The starting design is a helical minibinder of 77 residues, set against the bacterial putative N-acetyltransferase YjaB.

Target: MNTRRAVPADRDVLFDIWLRSVRATHDFVSMEDMQSFIPLVKDYLASSEPEFWVVCSGDGAVMGFMGLSGSKMEALFLAPEFQGRGAGRQLVQHARNLRGELTTDVNEQNHAARRFYEGCGFVVDGRSELDDTGRPYPLLHMRLRNDRRSHDQQPPDA

Starting binder: SLEEYARRFRDLYRRLQALRDRLSAEDRKLVEDVREMMEQLESGERPSPAPVFPSREAFAKLLVIALEGALRRVEAQ

Computed backbone of the complex, before any changes:
């Protein structure tokens, strides 16, 4: 497995990975919402605001991708057939190597996203009870655990 | 922040409405759909879409990027 910057030629495969990944979790997203997200995700993948990185198999297949804004991971998607093979952990480790630390923010009500990032080695290190508009949508501030202690390290699941 | 993205959204929306006659039919629909999503997000009626982005701020960024895309397309005519 190797990690590289995404290029414009990747956009169709990244969109396909996003679509298949979200369909695999369809209990969280209605078909109507899925249709409404398609043009938004296409513009997101074509934008230059996040830095996109891909993880590839030994034969060059794109297994998944991430979007980075500074030290924040704002997107992480794996093709369903490549889940459970360490591709997510490789992207997370690559992002840590690039940025020195890695964070993500998850609404507390988003239990699936929280479990996913915990499985990648993130831990909650803060909570805001209100969002910055004053509404009661608690936000969990998560940080990739740095377990550089002087005894045995337990690698994160993912 | 969510508040910062909401301010950027309102500015972009105003600019796109001034250019409405030049927008494609597809981008007119996109702009109206995204406006509705932002209103639902700000009112609390729309939950954060878990599989796409983990937070309301992340979703608001997606909506801003969509308006920026529409603006780029109309300016490229």
């Amino acid at each position: 497995m190797n990690t590289r910057r995404a290029v414009p030629a990747d956009r169709d495969v990244l969109f396909d990975i996003w679509l298949r990944s979200v369909r695999a979790t369809h209990d969280f997203v209605s078909m109507e919402d899925m249709q409404s997200f398609i043009p938004l995700v296409k513009d997101y993948l074509a934008s230059s605001e996040p830095e996109f990185w891909v993880v590839c198999s030994g034969d060059g297949a794109v297994m998944g991708f991430m979007g980075l804004s500074g030290s924040k991971m704002e997107a992480l998607f794996l093709a369903p057939e490549f889940q459970g093979r360490g591709a997510g952990r490789q992207l997370v480790q690559h992002a840590r190597n690039l940025r020195g630390e890695l964070t993500t923010d998850v609404n507390e009500q988003n239990h699936a996203a929280r479990r996913f990032y915990e499985g990648c080695g993130f831990v909650v290190d803060g909570r805001s009870e209100l969002d910055d508009t004053g509404r009661p949508y608690p936000l969990l501030h998560m940080r990739l655990r740095n377990d550089r202690r002087s005894h045995d390290q337990q690698p994160p699941d993912a | 922040s969510l508040e910062e993205y909401a301010r950027r959204f309102r500015d972009l929306y105003r600019r796109l409405q001034a250019l409405r006659d030049r927008l494609s039919a597809e981008d007119r629909k996109l702009v109206e759909d995204v406006r509705e999503m932002m209103e639902q997000l700000e009112s609390g009626e729309r939950p954060s879409p878990a599989p796409v982005f983990p937070s309301r701020e992340a979703f608001a960024k997606l909506l801003v990027i969509a308006l920026e895309g529409a603006l780029r397309r109309v300016e490229a005519q």

The binder's second and fourth helices cover the target's F37, L40 and Y44. Between those helices, binder residues 51 to 54 reach target W18, F28 and N107, while the binder's N-terminus meets the loop carrying target D132. Binder R8, K61 and R73 pair with acidic target residues.

All structures here are computed, and each change in binding reflects how a structure prediction model rates the interface, with nothing measured. Every step modifies the template, meaning the best design so far, and is compared with it. Substitutions always refer to the binder.

What happens with M37D and P51F? Binder M37 lies against target S36 and L40, and P51 against target F28.

Prediction: The variant is a much poorer predicted binder. D37 only grazes target L40, F51 only grazes target N110, and binder L63 also leaves L40. A short, charged aspartate probably covers a leucine badly, though either substitution could be responsible.

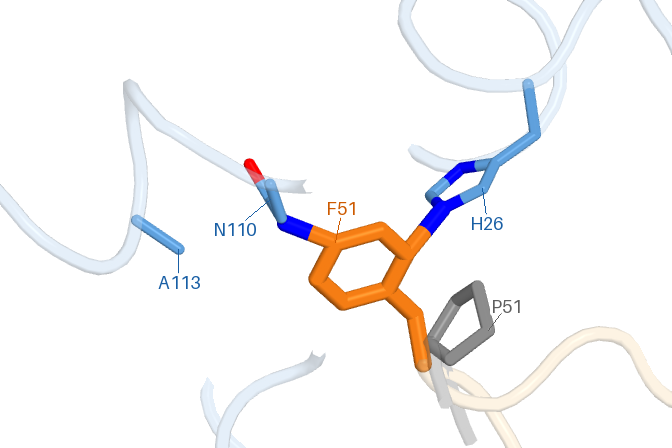
P51F near target H26, N110 and A113, with the old binder laid onto the new pose (old side chain gray, new one orange, target blue). In every panel, a dashed line is a polar contact in that particular model; a bond that most other predictions lack is treated as absent in the text.

How do E3Q and P54V fare? The backbone of binder E3 hydrogen-bonds to target D132, while P54 rests on target V106 and shares a backbone hydrogen bond with N107.

Prediction: The modelled interaction gets far weaker. Q3 still touches target D132, but V54 merely brushes target residues 105 to 107, and both hydrogen bonds are gone. Proline's ring may hold the loop in shape for backbone pairing.

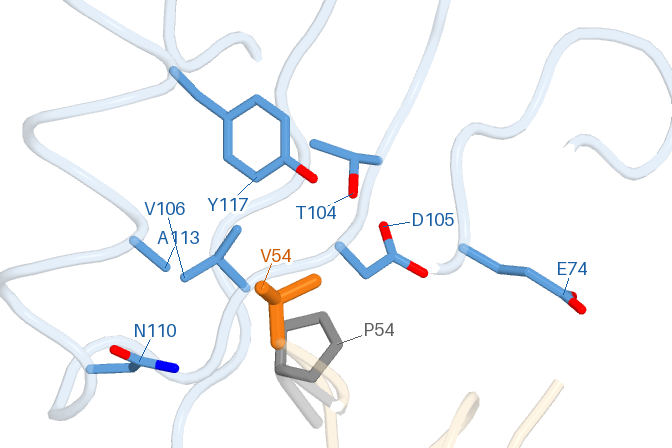
P54V with target D105, V106 and N110.

What if P51F is paired with K61T? Binder P51 touches target F28, and K61 forms salt bridges with target E49 and E74 and a hydrogen bond with S69.

Prediction: By the model, binding is much less likely, and the binder has no reliable placement. Threonine lacks both the reach and the charge of lysine, which may contribute.

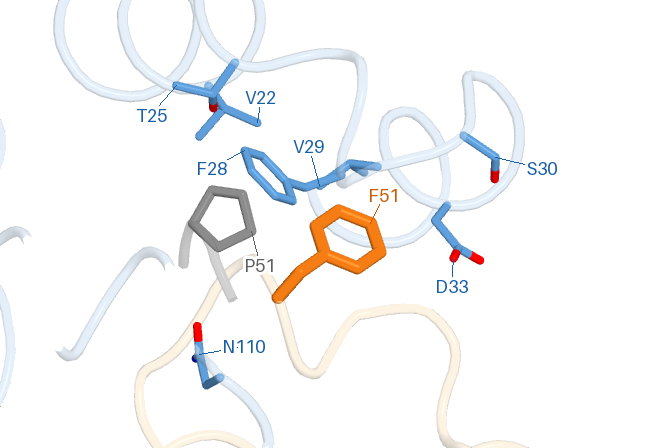
P51F near target F28, V29 and N110, with the variant laid onto the earlier design's pose.

What comes of G44S, P49S, V52T and L62F together? Binder G44 hydrogen-bonds through its backbone to target Y137, and P49 skims target F37. Binder V52 sits against target W18 and F37, and L62 against target L40 and Y44.

Prediction: This is a far poorer predicted binder, with an uncertain pose. A hydroxyl may be unwelcome among the aromatic rings around position 52, but the effects cannot be separated.

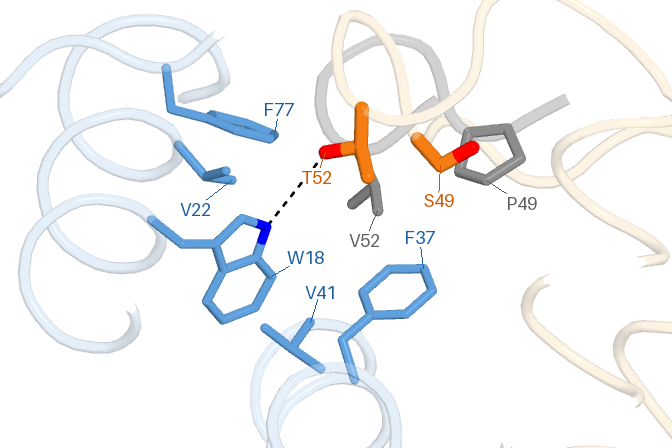
V52T and P49S with target W18, V22, F37 and F77.

How does the interface respond to F53K and L62Y? Binder F53 and L62 both touch target Y44, and L62 also meets target L40.

Prediction: The modelled interaction weakens sharply, and no dependable pose emerges. Burying a lysine's charge, or fitting a ring where leucine sat, could each disturb this hydrophobic patch.

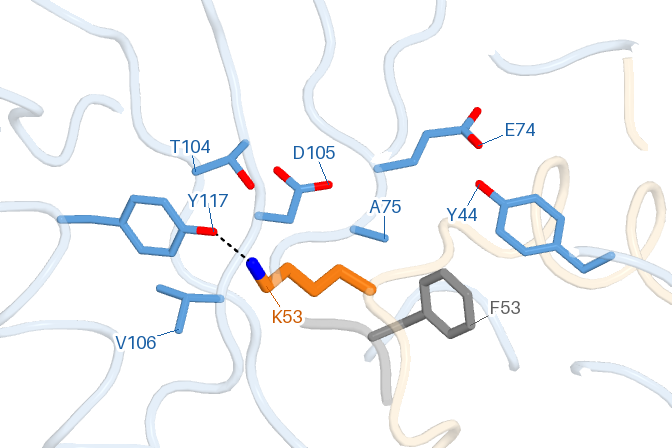
F53K with target Y44, E74 and V106.

What about L2K, E42F, K61R and R73K? Binder L2 touches target T133, and the backbones of L2 and E42 hydrogen-bond to target D132 and R135 respectively. Binder K61 pairs with target E49 and E74, and R73 with target D43.

Prediction: The variant is much less likely to bind, by the model, which cannot place it with confidence. Positions 61 and 73 stay positive, so retaining those charges is not enough in this combination.

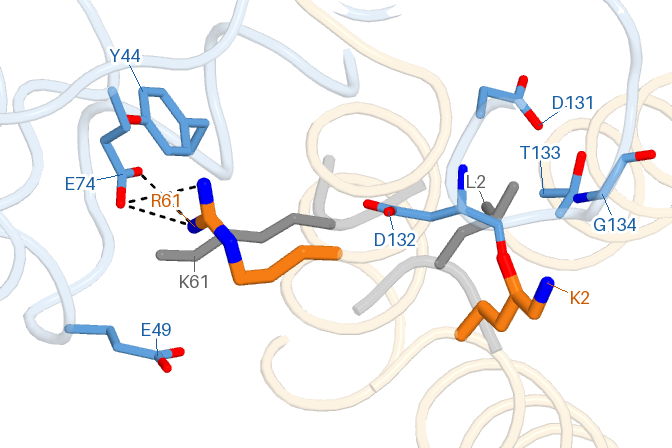
L2K and K61R with target D132, T133, E49 and E74.

Where do L30F, R46K, R56L and K61H lead? Binder L30 touches target P39, R46 pairs with target D33, and K61 with target E49 and E74. Binder R56 lies along target N107 and Y137 and forms a salt bridge with D131.

Prediction: They give a poorer predicted binder, in a shifted pose. F30 moves to target L40, K46 grazes target R135, and L56 finds target L130. H61 hydrogen-bonds to both target glutamates, but the salt bridges from binder positions 46, 56, 61 and 73 disappear, which plausibly outweighs the new packing.

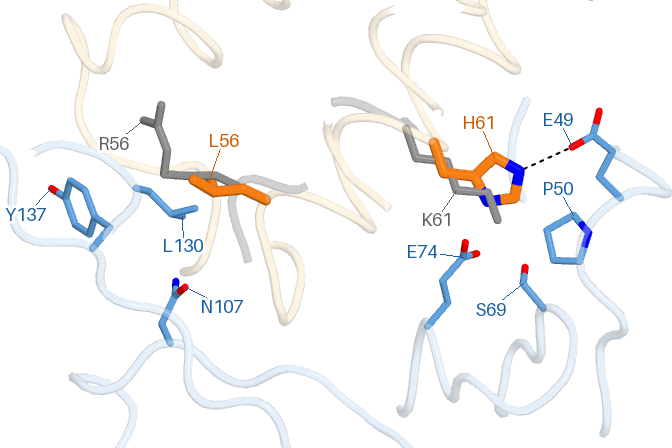
K61H and R56L with target E49, E74, N107 and L130.

What is the effect of E26R, P49G, K61A and L63M? Binder E26 has no lasting target contact, P49 skims target F37, K61 bridges target E49 and E74, and L63 touches target L40.

Prediction: The modelled interaction is far weaker and the pose unresolved. Alanine removes the lysine's charge pairing and glycine may loosen the chain, though neither is tested alone.

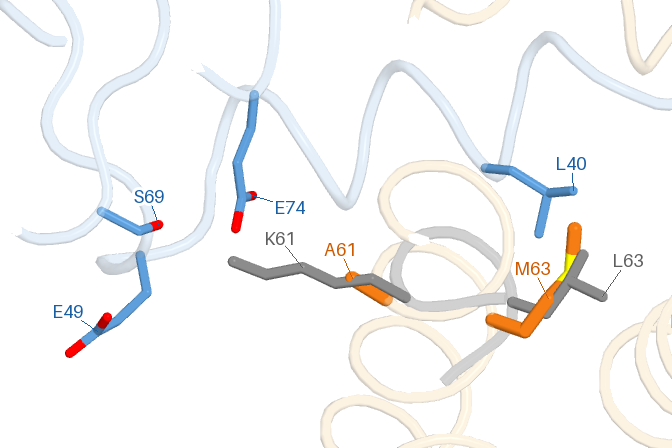
K61A and L63M with target E49, S69, E74 and L40.

What do R56L and R73K do as a pair? Binder R56 contacts target N107, D131 and Y137, and R73 pairs with target D43.

Prediction: By the model, the chance of binding falls steeply, and no trustworthy pose remains. Leucine offers nothing polar to the target, and lysine is shorter than arginine. The contacts do not explain why R56L fares worse here than in its earlier combination.

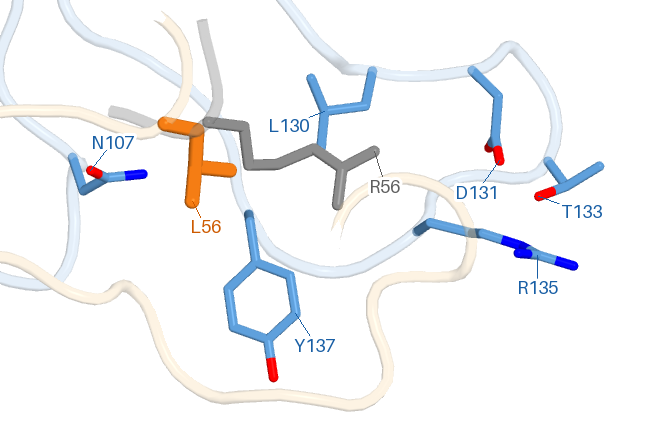
R56L with target N107, D131, R135 and Y137.

How do P51W and A58Q compare with the template? Binder P51 touches target F28, while A58 has no consistent partner.

Prediction: This is a better predicted binder, and it becomes the template. The pose shifts, with W51 spreading over target H26, F28 and V29 and hydrogen-bonding to H26. Q58 lightly meets target K72, E74 and D105, while binder R46 loses target D33. Tryptophan offers a broad face and a hydrogen-bond donor that phenylalanine lacks, which may help, although Q58 could share the credit.

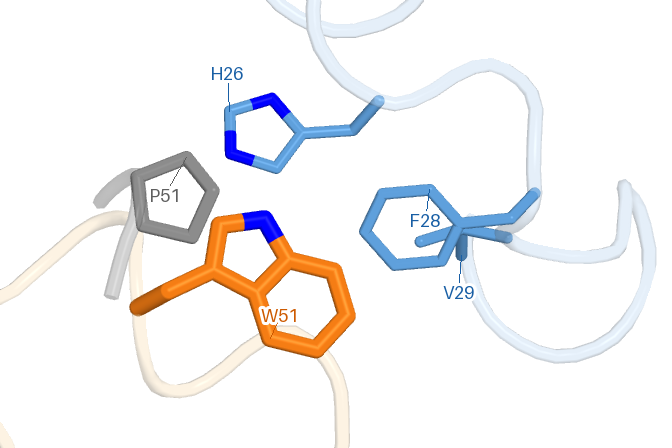
P51W with target H26, F28 and V29, the old binder laid onto the new pose.

What does I65V do by itself? Binder I65 nestles among target D43, Y44, S47 and E49.

Prediction: The modelled interaction gets weaker. V65 reaches only target D43, and nearby, binder R8 loses target E49 and K61 loses target S69. Isoleucine's extra carbon seems to fill this space and steady its neighbours.

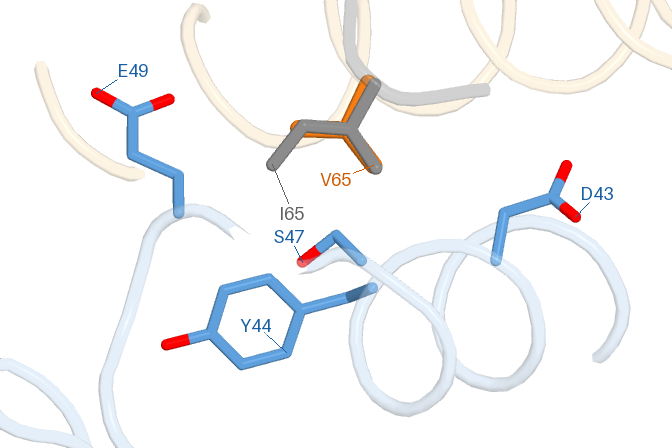
I65V with target D43, Y44, S47 and E49.

What follows from R8H and L62I? Binder R8 forms a salt bridge with target E49, and L62 lies on target L40 and Y44.

Prediction: The result is a much poorer predicted binder. I62 keeps both partners, but H8 makes no stable contact and binder F53 leaves target Y44. The shorter, mostly neutral histidine is a plausible cause, though the change of shape at 62 may also matter.

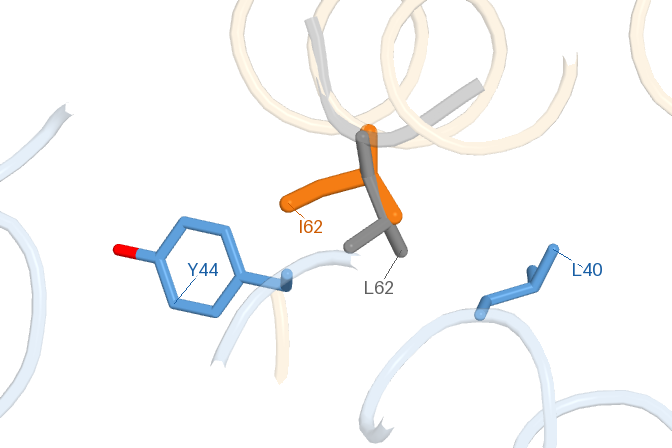
L62I with target L40 and Y44.

How does the design take P54W and R73E? In this template, binder P54 rests on target D105 and L139, and R73 pairs with target D43.

Prediction: The model finds binding far less likely. The pose shifts, W54 ends up against target V41, and E73 has no regular partner. Tryptophan may be too large for the proline's site, and glutamate cannot pair with an aspartate.

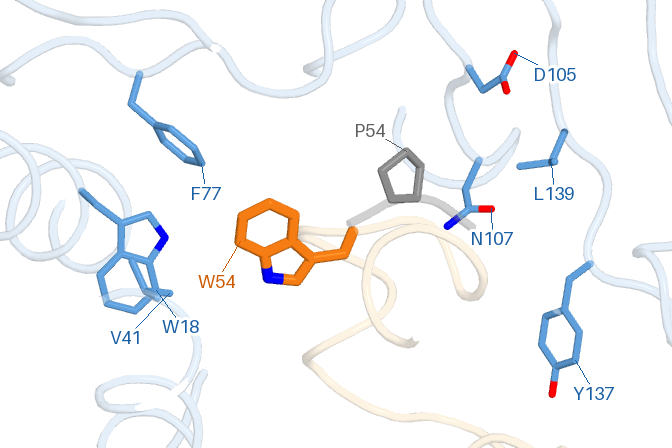
P54W with target V41, D105, N107 and L139.

What happens under V52R, F53N, K61T and L62F? Binder V52 touches target W18, F53 and L62 touch target Y44, and K61 contacts target E49, S69 and E74.

Prediction: The modelled interaction becomes much weaker, with no settled pose. Polar side chains replace two hydrophobic ones and the lysine's charge goes too, so several causes are possible.

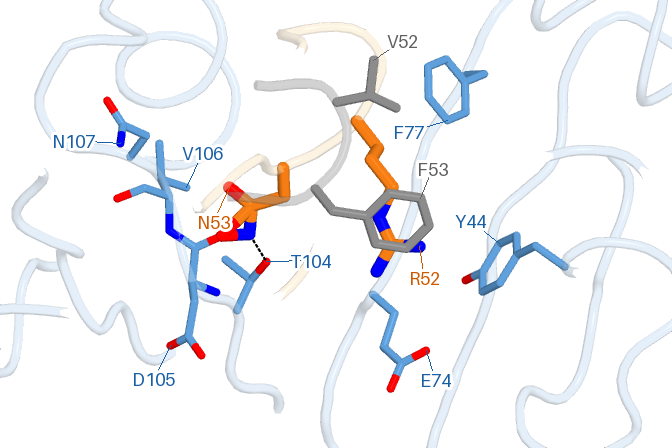
V52R and F53N with target Y44, F77 and V106.

And R56Y alone? In this template, binder R56 simply leans on target D131.

Prediction: The variant is more likely to bind, by the model, and R56Y joins P51W and A58Q in the template. In a shifted pose, Y56 lies against target Y137 and its backbone hydrogen-bonds to target N107. Binder residues 1 to 3 also gain hydrogen bonds to target D132. An aromatic ring probably suits Y137, and it removes a positive charge from the vicinity of target R135.

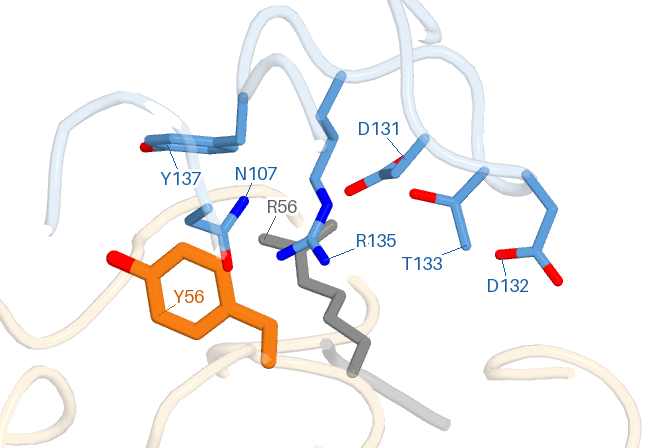
R56Y with target N107, D131, R135 and Y137.

What do V52N and R73K bring? Binder V52 now sits among target V22, H26 and F37, and R73 still pairs with target D43.

Prediction: They make a far poorer predicted binder. N52 touches target H26 and F77 but leaves V22 and F37, and K73 fails to hold D43. An amide probably suits this largely nonpolar pocket poorly, and the lost salt bridge may add to the cost.

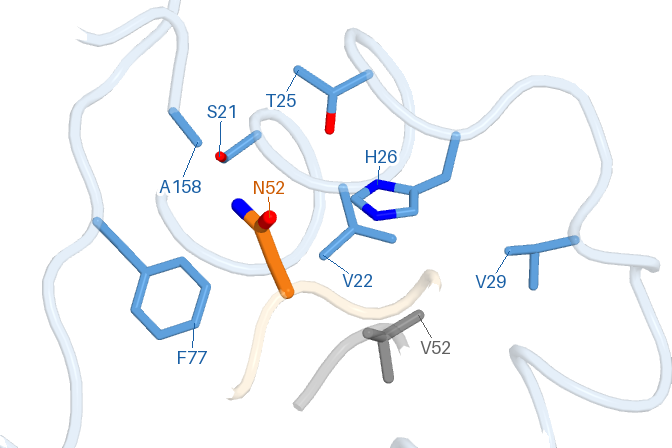
V52N with target V22, H26 and F77.

How about F59R with A66P? Binder F59 lies against target F37, and A66 just brushes target L40 and D43.

Prediction: Binding is much less likely, by the model, and the binder's position is undetermined. Arginine brings charge to an aromatic contact, while proline may kink the fourth helix.

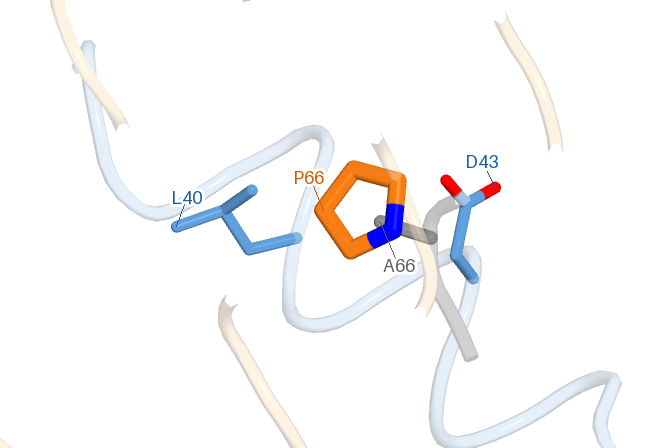
A66P with target L40 and D43.

What does R73E do on its own? Binder R73 forms the salt bridge with target D43.

Prediction: The modelled interaction weakens. E73 finds no steady partner, and binder V34 and Q58 lose contacts with target L40 and E74 respectively. As this substitution is isolated, it supports the inference that arginine's pairing with D43 helps seat the binder.

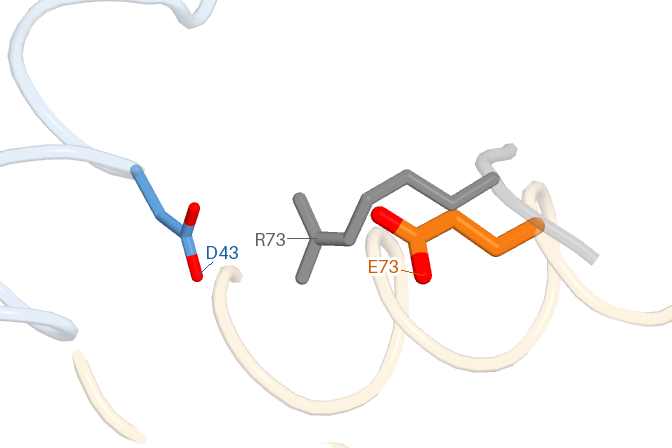
R73E with target D43.

What results from L2E, M37W, R46I and L62V? Binder L2 contacts target D132 and T133, M37 touches target S36, R46 has no regular partner, and L62 touches target Y44.

Prediction: The variant is a better predicted binder and becomes the template. E2 forms a salt bridge with target R135, despite lying near D131 and D132. W37 covers target S36, F37 and L40, I46 meets target Y137, and V62 touches target F37 and Y44. Broader hydrophobic coverage and the new charge pair are likely reasons, but no one substitution can be credited.

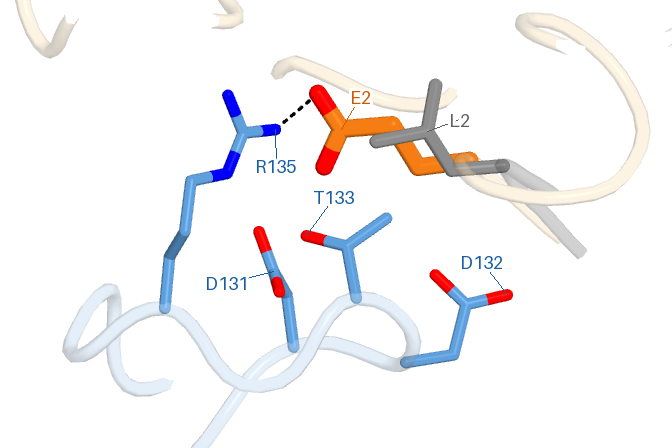
L2E with target D131, D132, T133 and R135.

That design is the best overall, carrying L2E, M37W, R46I, P51W, R56Y, A58Q and L62V. It is a far better predicted binder than the starting design, and its interface is modelled with confidence.

Final binder: SEEEYARRFRDLYRRLQALRDRLSAEDRKLVEDVREWMEQLESGEIPSPAWVFPSYEQFAKVLVIALEGALRRVEAQ

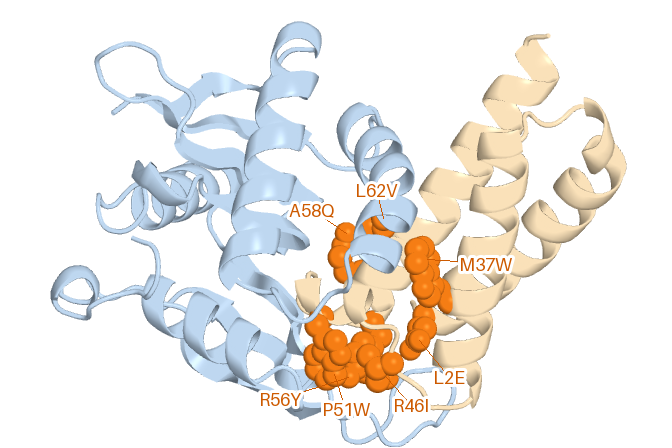
The final complex, with the target pale blue, the binder pale orange and side chains that differ from the start as orange spheres.

Against YjaB, the predictions favor hydrophobic cover for target F37, L40 and Y44, supplied by binder L30, V34, W37, F53, F59, V62 and I65. They also favor tryptophan at binder 51 beside target F28, a small nonpolar residue at 52 near target W18 and V22, and proline at 54, whose backbone pairs with target N107. Target Y137 is well served by binder Y56, with I46 alongside.

Around this core, the favored partners are binder R8 for target E49, K61 and Q58 for target E74, and R73 for target D43. The binder's N-terminus hydrogen-bonds to target D132, with E2 reaching target R135.

The clearest evidence, from single substitutions, supports tyrosine at binder 56 and argues against shortening I65 or reversing the charge of R73. The combined substitutions suggest, less firmly, avoiding polar side chains at binder 37, 52, 53 and 59, aromatic rings at 62, proline within the fourth helix, and replacement of P54 or K61.